# A minibinder for a nucleotidyltransferase domain

The surface covered by the binder was a hydrophobic patch, formed by phenylalanines and leucines from the target's helices and a neighbouring strand, with acidic side chains and arginines around its rim. It belonged to a polymerase beta nucleotidyltransferase domain-containing protein from a Clostridiales bacterium.

The target sequence: MPFKHGVDEEWKQRLEGEIERMKSIFPTMGIQKALLFGSAARGDVTESSDIDLILIKDTEARFLDRLEEALAALEPRVDLDVLVYTPEEFEELVRTRPFFERALKEGRVLYEA

The starting minibinder, 74 residues long: RRRRYTRRGLRRLRRLYRRFRRIYRDYEDDVDADEEAVEDLTEDELERMLPPTASPSRQLLVLRRLIRQIEAQQ

Co-folded model of the target and the binder:
Amino acid sequence: MPFKHGVDEEWKQRLEGEIERMKSIFPTMGIQKALLFGSAARGDVTESSDIDLILIKDTEARFLDRLEEALAALEPRVDLDVLVYTPEEFEELVRTRPFFERALKEGRVLYEA
Amino acid sequence: RRRRYTRRGLRRLRRLYRRFRRIYRDYEDDVDADEEAVEDLTEDELERMLPPTASPSRQLLVLRRLIRQIEAQQ
């Protein structure tokens, strides 16, 4: 069977377009870094794929309020999983939690101030 | 400030919970043991128990309790 291109190519283009749109917003958000992780970072994108994003930001806001603030600024047009940590918090998570170590190693940096 | 969750807000909490279940798959079984400890907490108290680097079981417990509490208000 020859390999067939499916609807995933159109969906990949939509996700990349959304990523480019968000990159134009990152400079306004007071973040130091934006890291794409998960299936989008690996190129394993299907119709059900989300954008998975870690933002690094100095902030005193409560964890859930940070998520609301990020979503309000980004106004995502596709499903987006976003996590927001301070630099110190992210360094601790990378040091102690395998998921975050892997996200840092395998992720794609979209923005760095 | 905002004390009620909209339908959109509840969907966002459910997404975050699913994300953390995947991240912390090995810790999920411990969450049921602590459910009684948080059953009488308000939404504000639950949100304060969720610091960004809280233990995996704490994050799962608090998010699940928040979601259940909001669903019961629907």
């Amino acid at each position: 069977m020859p390999f067939k291109h499916g609807v995933d190519e159109e969906w990949k283009q939509r996700l990349e377009g959304e990523i480019e749109r968000m990159k134009s917003i990152f400079p306004t958000m007071g973040i130091q870094k934006a890291l794409l992780f998960g299936s989008a970072a690996r190129g394993d994108v299907t119709e059900s794929s989300d954008i998975d994003l870690i933002l690094i930001k100095d902030t005193e806001a409560r964890f859930l309020d940070r998520l609301e603030e990020a979503l309000a600024a980004l106004e995502p047009r596709v499903d987006l999983d976003v996590l927001v940590y301070t630099p110190e918090e992210f360094e601790e998570l990378v040091r102690t939690r395998p998921f975050f170590e892997r996200a840092l190693k395998e992720g794609r940096v979209l923005y760095e101030a | 400030r905002r004390r009620r969750y909209t339908r959109r807000g509840l969907r966002r909490l459910r997404r975050l919970y699913r994300r953390f279940r995947r991240i912390y798959r090995d810790y999920e079984d411990d969450v049921d043991a602590d459910e009684e400890a948080v059953e009488d907490l308000t939404e504000d108290e639950l949100e304060r128990m969720l610091p960004p680097t809280a233990s995996p079981s704490r994050q799962l417990l608090v998010l699940r309790r928040l979601i259940r509490q909001i669903e019961a208000q629907q």

All structures and binding effects here were computed, and none was measured.

The binder's first helix lay across the patch. Its Leu13, Leu16, Phe20 and Ile23 met the target's Leu64, Leu67, Phe63 and Phe99, respectively, while its arginines paired with the acidic rim. Helix 3, the following loop and the start of helix 4 completed the interface. Each round mutated the reference, meaning the best binder so far, and was judged against it.

## The binder's loops and helix 4

Round 1 made Leu41Tyr, at a loop position with no lasting hold on the target. The mutation was expected to reduce affinity. The tyrosine found no partner either, and the binder's Leu16 slipped off the target's Leu67, but the contacts offered no clear cause.

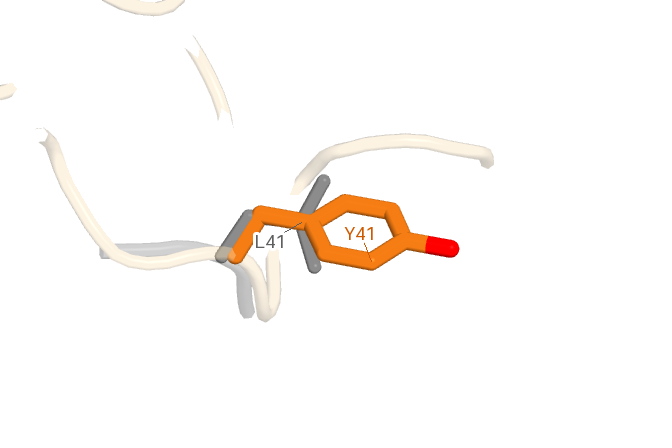
Leu41Tyr, with no target residue close enough to draw; close-ups show old side chains in gray, new ones in orange and target residues in blue. Only one of the repeated predictions is pictured each time, with dashes for its possible hydrogen bonds; the text goes by what most predictions agree on, which may be fewer bonds.

In round 2, Gln59Asp replaced a helix 4 residue that grazed the target's Arg97. This was expected to reduce affinity. No salt bridge formed, perhaps because aspartate was too short, and the binder's Thr53 left the target's Leu93.

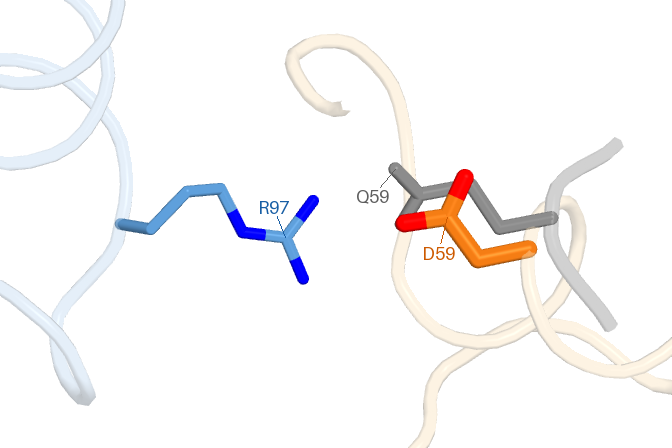
Gln59Asp beside the target's Arg97.

Round 3 tested Leu50Arg, where the loop leucine rested against the target's Phe63 and Leu64. Affinity was expected to fall sharply. The binder could no longer be placed reliably, probably because a charge is costly to bury between hydrophobic side chains.

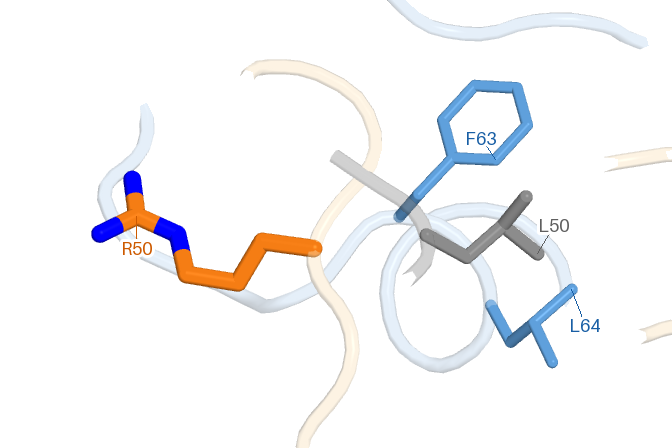
Leu50Arg, laid onto the earlier pose, with the target's Phe63 and Leu64.

Round 4 combined Phe20Tyr + Pro52Ile + Pro56Phe + Leu66Phe. On the target, the original residues had respectively touched Phe63 and Leu83; Phe63, Tyr85 and Glu89; Arg97; and, faintly, Leu64. The set was expected to reduce affinity greatly. No dependable binding arrangement emerged. A buried hydroxyl or the loss of rigid prolines might have contributed, but neither was isolated.

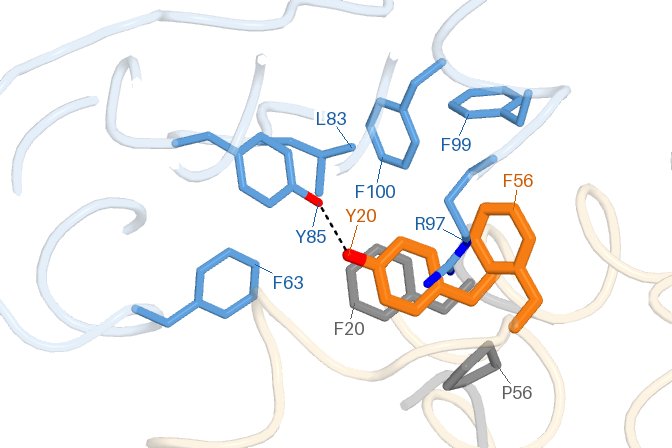
Phe20Tyr and Pro56Phe among the target's Phe63, Leu83, Tyr85, Arg97, Phe99 and Phe100.

## The hydrophobic patch and its surroundings

Tyr5Ile, in round 5, altered a residue near the binder's N terminus that only brushed the target's Leu64. A large reduction in affinity was expected. Isoleucine made no steady contact, and the binder's Tyr24 lost its hydrogen bond to the target's Arg97. These small shifts did not explain so large an effect.

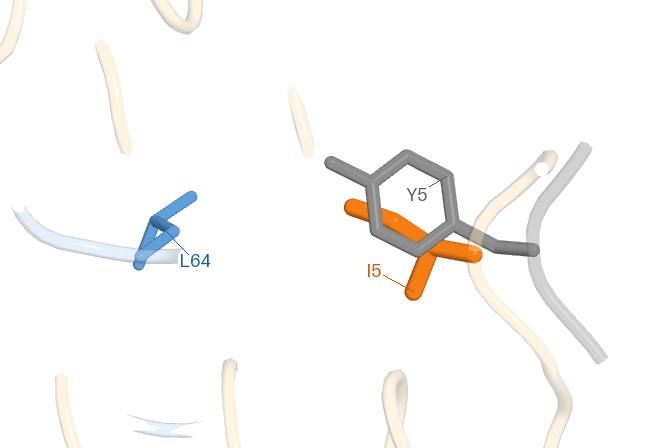
Tyr5Ile near the target's Leu64.

Round 6 brought Leu13Arg to helix 1, where the leucine sat against the target's Leu64. It was expected to reduce affinity substantially. Arginine still touched Leu64 and even added a salt bridge to the target's Glu68. Presumably an ion pair could not make up for a compact hydrophobic side chain here.

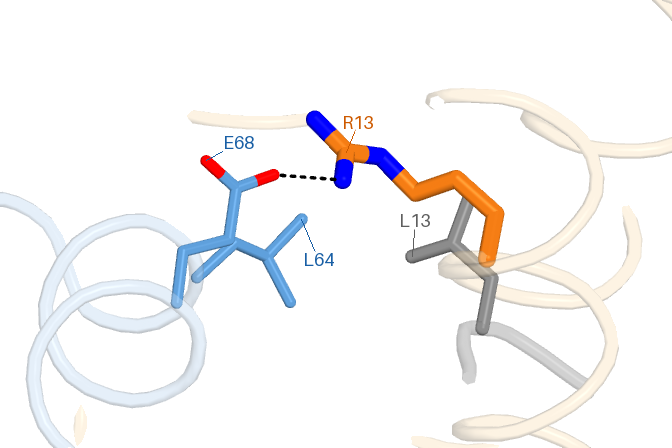
Leu13Arg with the target's Leu64 and Glu68.

Round 7 joined Leu16Phe + Glu47Val + Pro56Leu + Leu63Trp. The old side chains had met the target's Leu67, Leu64, Arg97 and, lightly, Leu64, in that order. Together the mutations were expected to reduce affinity severely. The complex could not be modelled with confidence, so any crowding by the larger rings remained a guess.

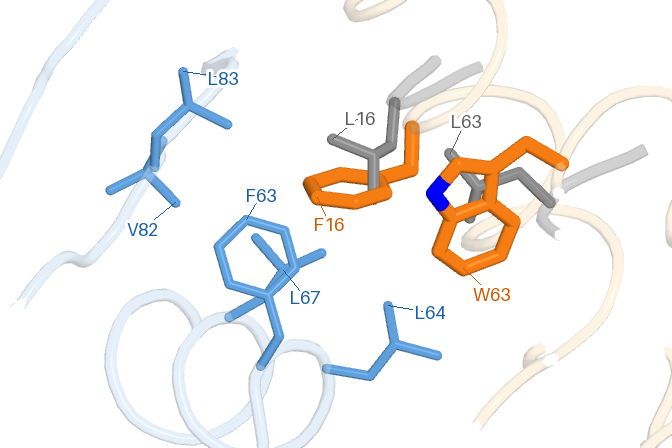
Leu16Phe and Leu63Trp near the target's Phe63, Leu64, Leu67, Val82 and Leu83.

In round 8, Phe20Met removed a ring that lay against the target's Phe63 and Leu83. Affinity was expected to stay about the same, and the reference was retained. Methionine only skimmed the target's Leu83 and Tyr85, while the binder's Arg4 and Tyr27 reached the target's Asp65 and Arg97, possibly compensating. The binder's Tyr24 hydrogen bond vanished here too, suggesting that it was dispensable.

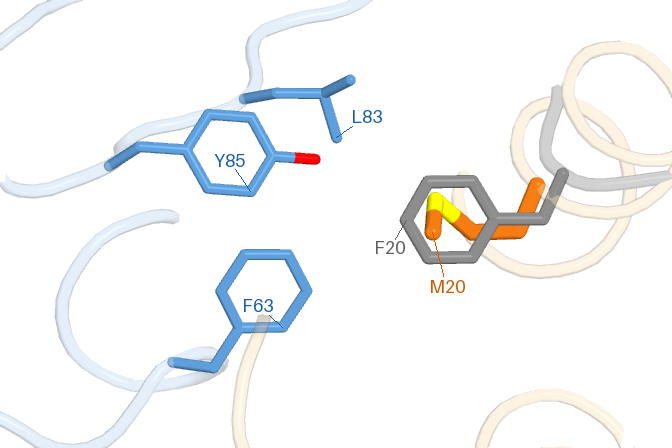
Phe20Met with the target's Phe63, Leu83 and Tyr85.

Round 9 tried Arg2Phe + Leu13Phe + Ala54Glu + Leu63Ala. In the binder, Arg2 had no steady partner, Leu13 leaned on the target's Leu64, Leu63 grazed that same residue, and Ala54 made a backbone hydrogen bond to the target's Arg97. The combination was expected to reduce affinity markedly. The new Phe13 kept its contact, but the other new residues held nothing. Losing the backbone bond may have mattered, though the blame could not be divided.

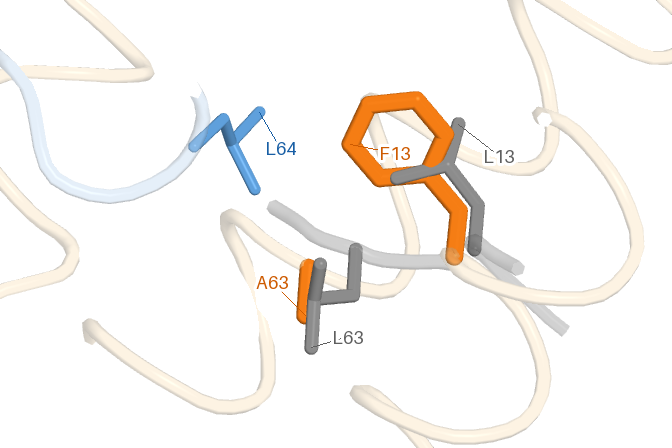
Leu13Phe and Leu63Ala around the target's Leu64.

Glu47Arg, in round 10, reversed the charge of a helix 3 residue lying against the target's Leu64. The reversal was expected to reduce affinity. Arginine made only glancing contact with the target's Arg62, Leu64 and Asp65, and the binder's Arg15 lost the target's Asp50. Repulsion from Arg62 was a plausible cause.

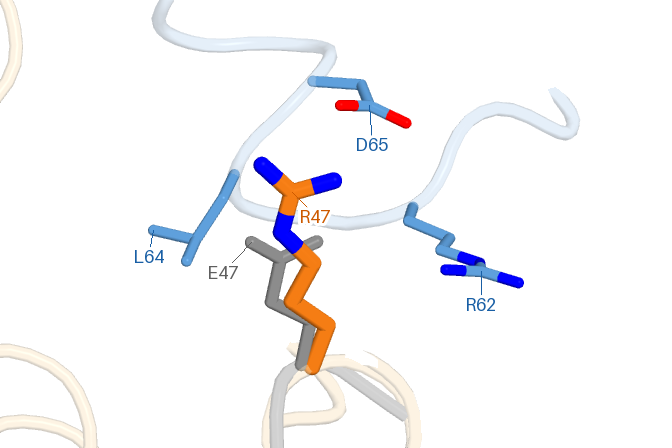
Glu47Arg near the target's Arg62, Leu64 and Asp65.

Round 11 made Arg2Tyr, at an N-terminal position without a regular partner. No appreciable change in affinity was expected, and the mutation was set aside. Tyrosine also stayed clear of the target. The binder's Leu16 again left the target's Leu67, so that loss alone seemed a poor guide to outcome.

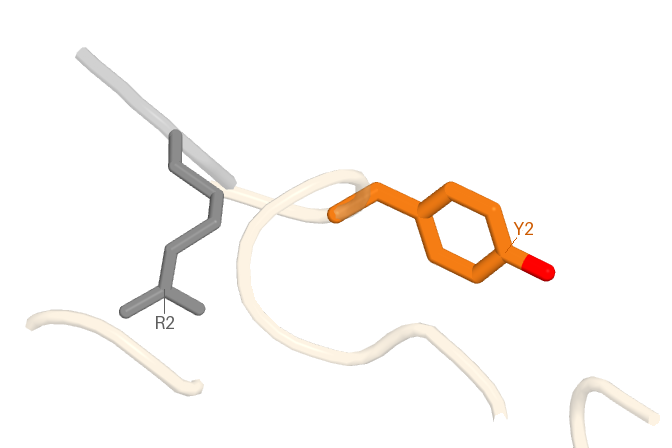
Arg2Tyr, with the old binder laid onto the new pose and no target residue close enough to draw.

Round 12 took Leu16Phe on its own, replacing the leucine that met the target's Leu67. It was expected to reduce affinity steeply. Yet the ring touched more of the target, spanning Phe63, Leu64, Leu67 and Leu83. It probably crowded a space suited to leucine, a reminder that more contact need not mean a better fit.

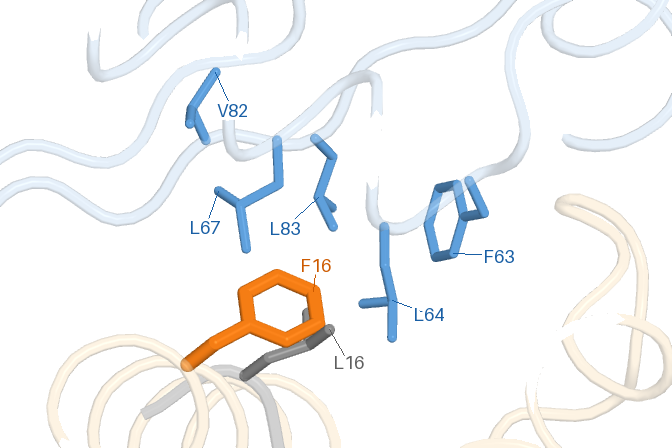
Leu16Phe among the target's Phe63, Leu64, Leu67, Val82 and Leu83.

## The charged rim and nearby positions

Round 13 introduced Arg19Lys + Tyr27Glu + Arg48Asp + Arg58Leu. The binder's Arg19 had formed salt bridges with the target's Asp52 and Asp81, and its Arg48 had pressed against the target's like-charged Arg62. Its Tyr27 and Arg58 had no stable contacts. The set was expected to enhance affinity, and it became the reference.

Lys19 preserved the salt bridges, Glu27 paired with the target's Arg97 and touched its Pro98, and Asp48 turned repulsion into a salt bridge with Arg62. Leu58 stayed away from the target. Better charge matching was the likely reason, although no single mutation could be credited.

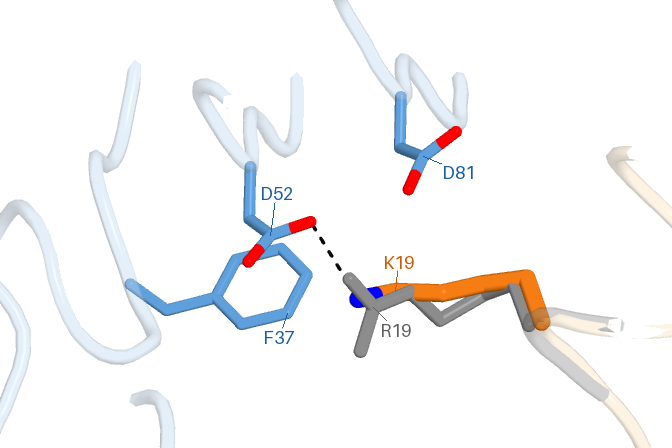
Arg19Lys with the target's Phe37, Asp52 and Asp81.

In round 14, Leu61Ala trimmed a helix 4 side chain that did not engage the target. This was expected to enhance affinity and was carried forward. Alanine made no contact either, but the binder's Ile23 now reached the target's Phe100. The binder's helices may have settled slightly differently.

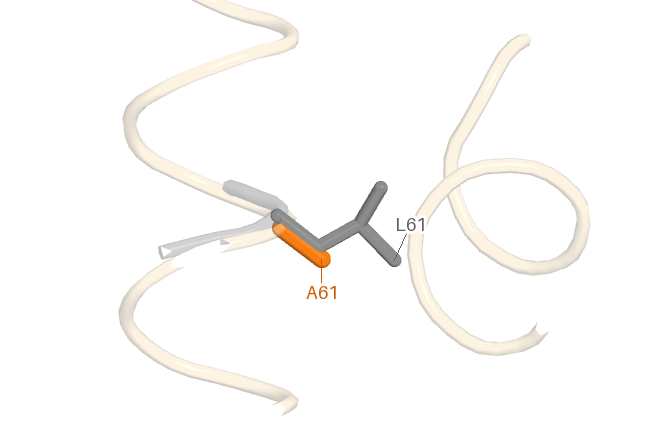
Leu61Ala, with no target residue close enough to draw.

Round 15 made Pro51Asp, at a loop position with no steady contact. It was expected to enhance affinity and joined the reference. The aspartate lay near the target's Glu89, an unfavorable pairing that could not explain the gain. The binder's Leu16 returned to the target's Leu67, and a more flexible loop might have helped it seat.

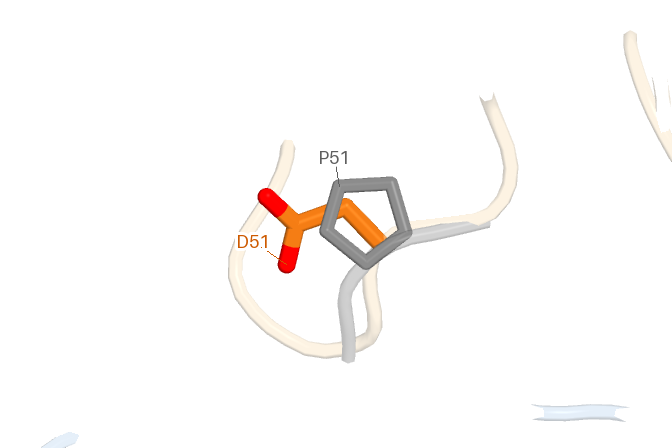
Pro51Asp, with no target residue close enough to draw.

Round 16 combined Ile23Arg + Asp44Glu + Glu47Asn + Pro56Arg. The binder's Ile23 had nestled against the target's Phe99 and Phe100, Asp44 and Glu47 had formed salt bridges with the target's Arg62, and Pro56 had rested on its Arg97. Affinity was expected to drop greatly.

Arg23 gained the target's Phe37 and Asp52 but lost Phe100. Glu44 kept its salt bridge while losing a backbone hydrogen bond, Asn47 gave up its ion pair, and Arg56 scarcely reached Arg97. Charge among aromatic rings and a looser hold on Arg62 could both have contributed.

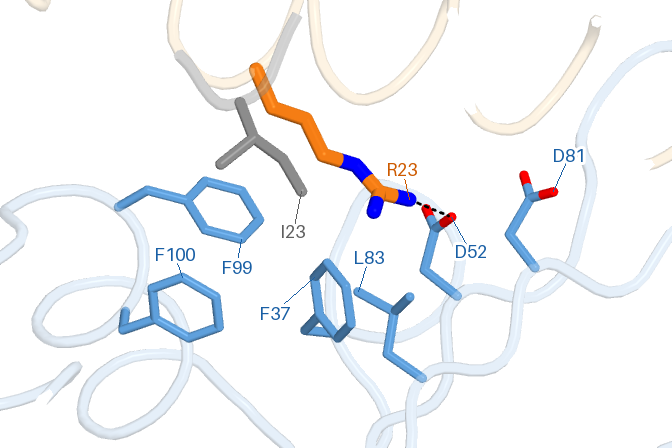
Ile23Arg among the target's Phe37, Asp52, Asp81, Leu83, Phe99 and Phe100.

Round 17 tested Arg3His + Arg15His + Leu50Met + Pro52Ile. On the target, the binder's Arg3 had paired with Asp65 while lying near Arg62, and its Arg15 had paired with Asp50 and Asp81. Its Leu50 covered Phe63 and Leu64, and its Pro52 met Phe63, Tyr85 and Glu89. These mutations were expected to reduce affinity by a wide margin.

His3 disengaged, His15 offered only hydrogen bonds, Met50 lost Leu64, and Ile52 traded Glu89 for the target's Leu93. Weaker charge pairing and a reshaped loop were both plausible causes.

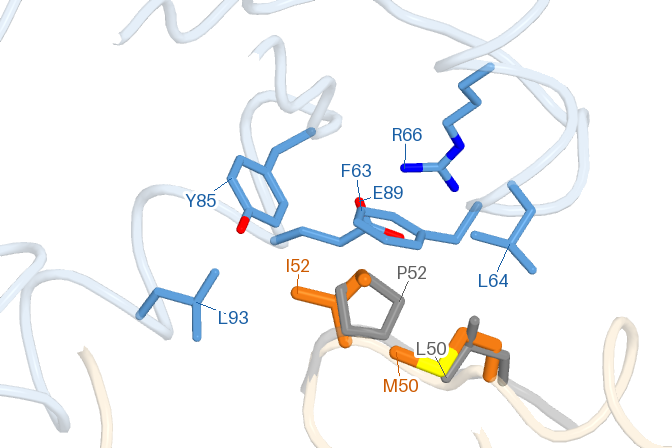
Pro52Ile and Leu50Met with the target's Phe63, Leu64, Arg66, Tyr85, Glu89 and Leu93.

## The periphery

Gln74Leu, in round 18, changed the binder's last residue, which had no hold on the target. Affinity was expected to be essentially unchanged, and the reference stood. Leucine was equally unengaged.

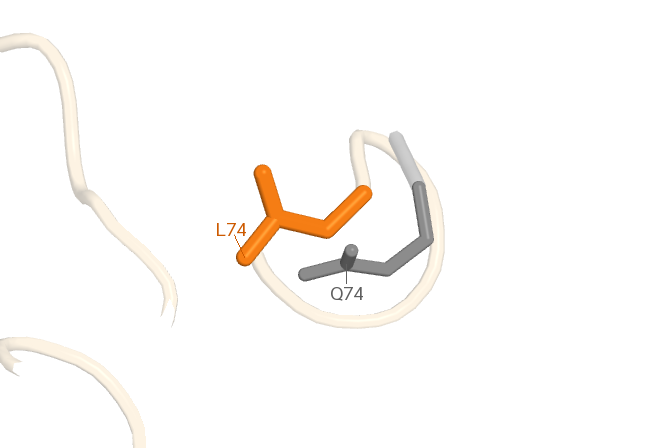
Gln74Leu, with no target residue close enough to draw.

Round 19 made Asp40Gly in a loop, again at a position without a steady partner. It was expected to leave affinity much as it was, and was not kept. Glycine touched nothing, while the binder's Arg4 paired with the target's Asp65 near Arg62 and the binder's Leu16 contact lapsed.

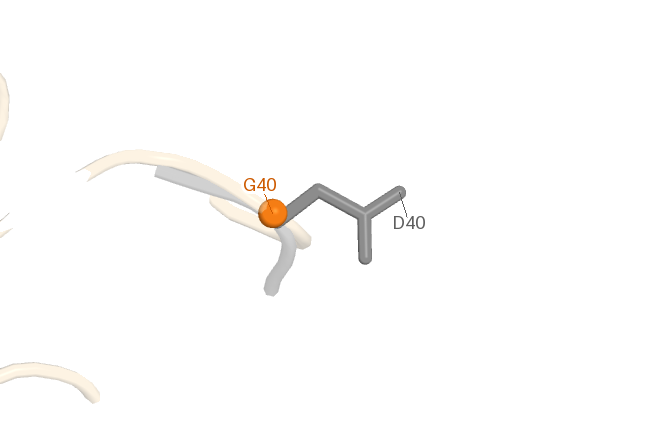
Asp40Gly, with no target residue close enough to draw.

## What the target wants

The best design was the reference from round 15, carrying Arg19Lys + Tyr27Glu + Arg48Asp + Pro51Asp + Arg58Leu + Leu61Ala. Its interface was modelled with confidence, and its affinity was expected to be far above that of the start.

The final sequence: RRRRYTRRGLRRLRRLYRKFRRIYRDEEDDVDADEEAVEDLTEDELEDMLDPTASPSLQLAVLRRLIRQIEAQQ

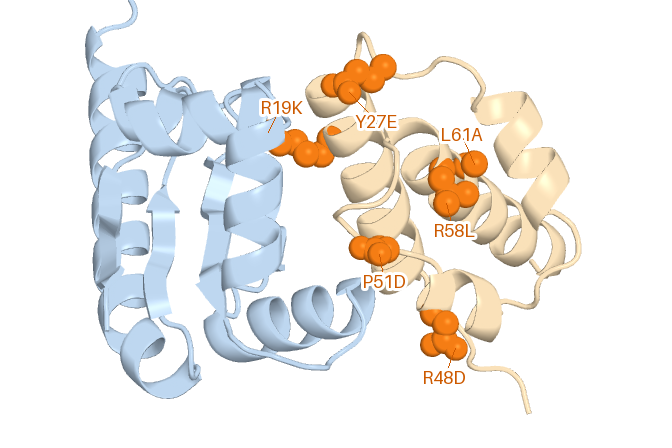
The final complex, with the target in pale blue, the binder in pale orange and side chains that differ from the start as orange spheres.

The predictions favored hydrophobic side chains of the right size on the central patch: leucines at binder positions 13, 16 and 50 against the target's Leu64, Leu67 and Phe63. Position 20 accepted phenylalanine or methionine. The binder's Ile23 against the target's Phe99 and Phe100, and its Pro52 and Pro56, also seemed worth keeping, though they were only changed in groups.

Around the rim, the predictions favored complementary charges. Basic residues at binder positions 12, 15, 19 and 22 faced the target's Glu68, Asp50, Asp52 and Asp81. Acidic residues at binder positions 44, 47 and 48 surrounded the target's Arg62, and another at 27 met its Arg97. Ala61 and Asp51 were preferred in the binder for less evident reasons.

The predictions argued against arginine at binder positions 13, 47 and 50, against phenylalanine at 16, and against assuming that a residue with little contact, such as the binder's Tyr5 or Leu41, was free to change.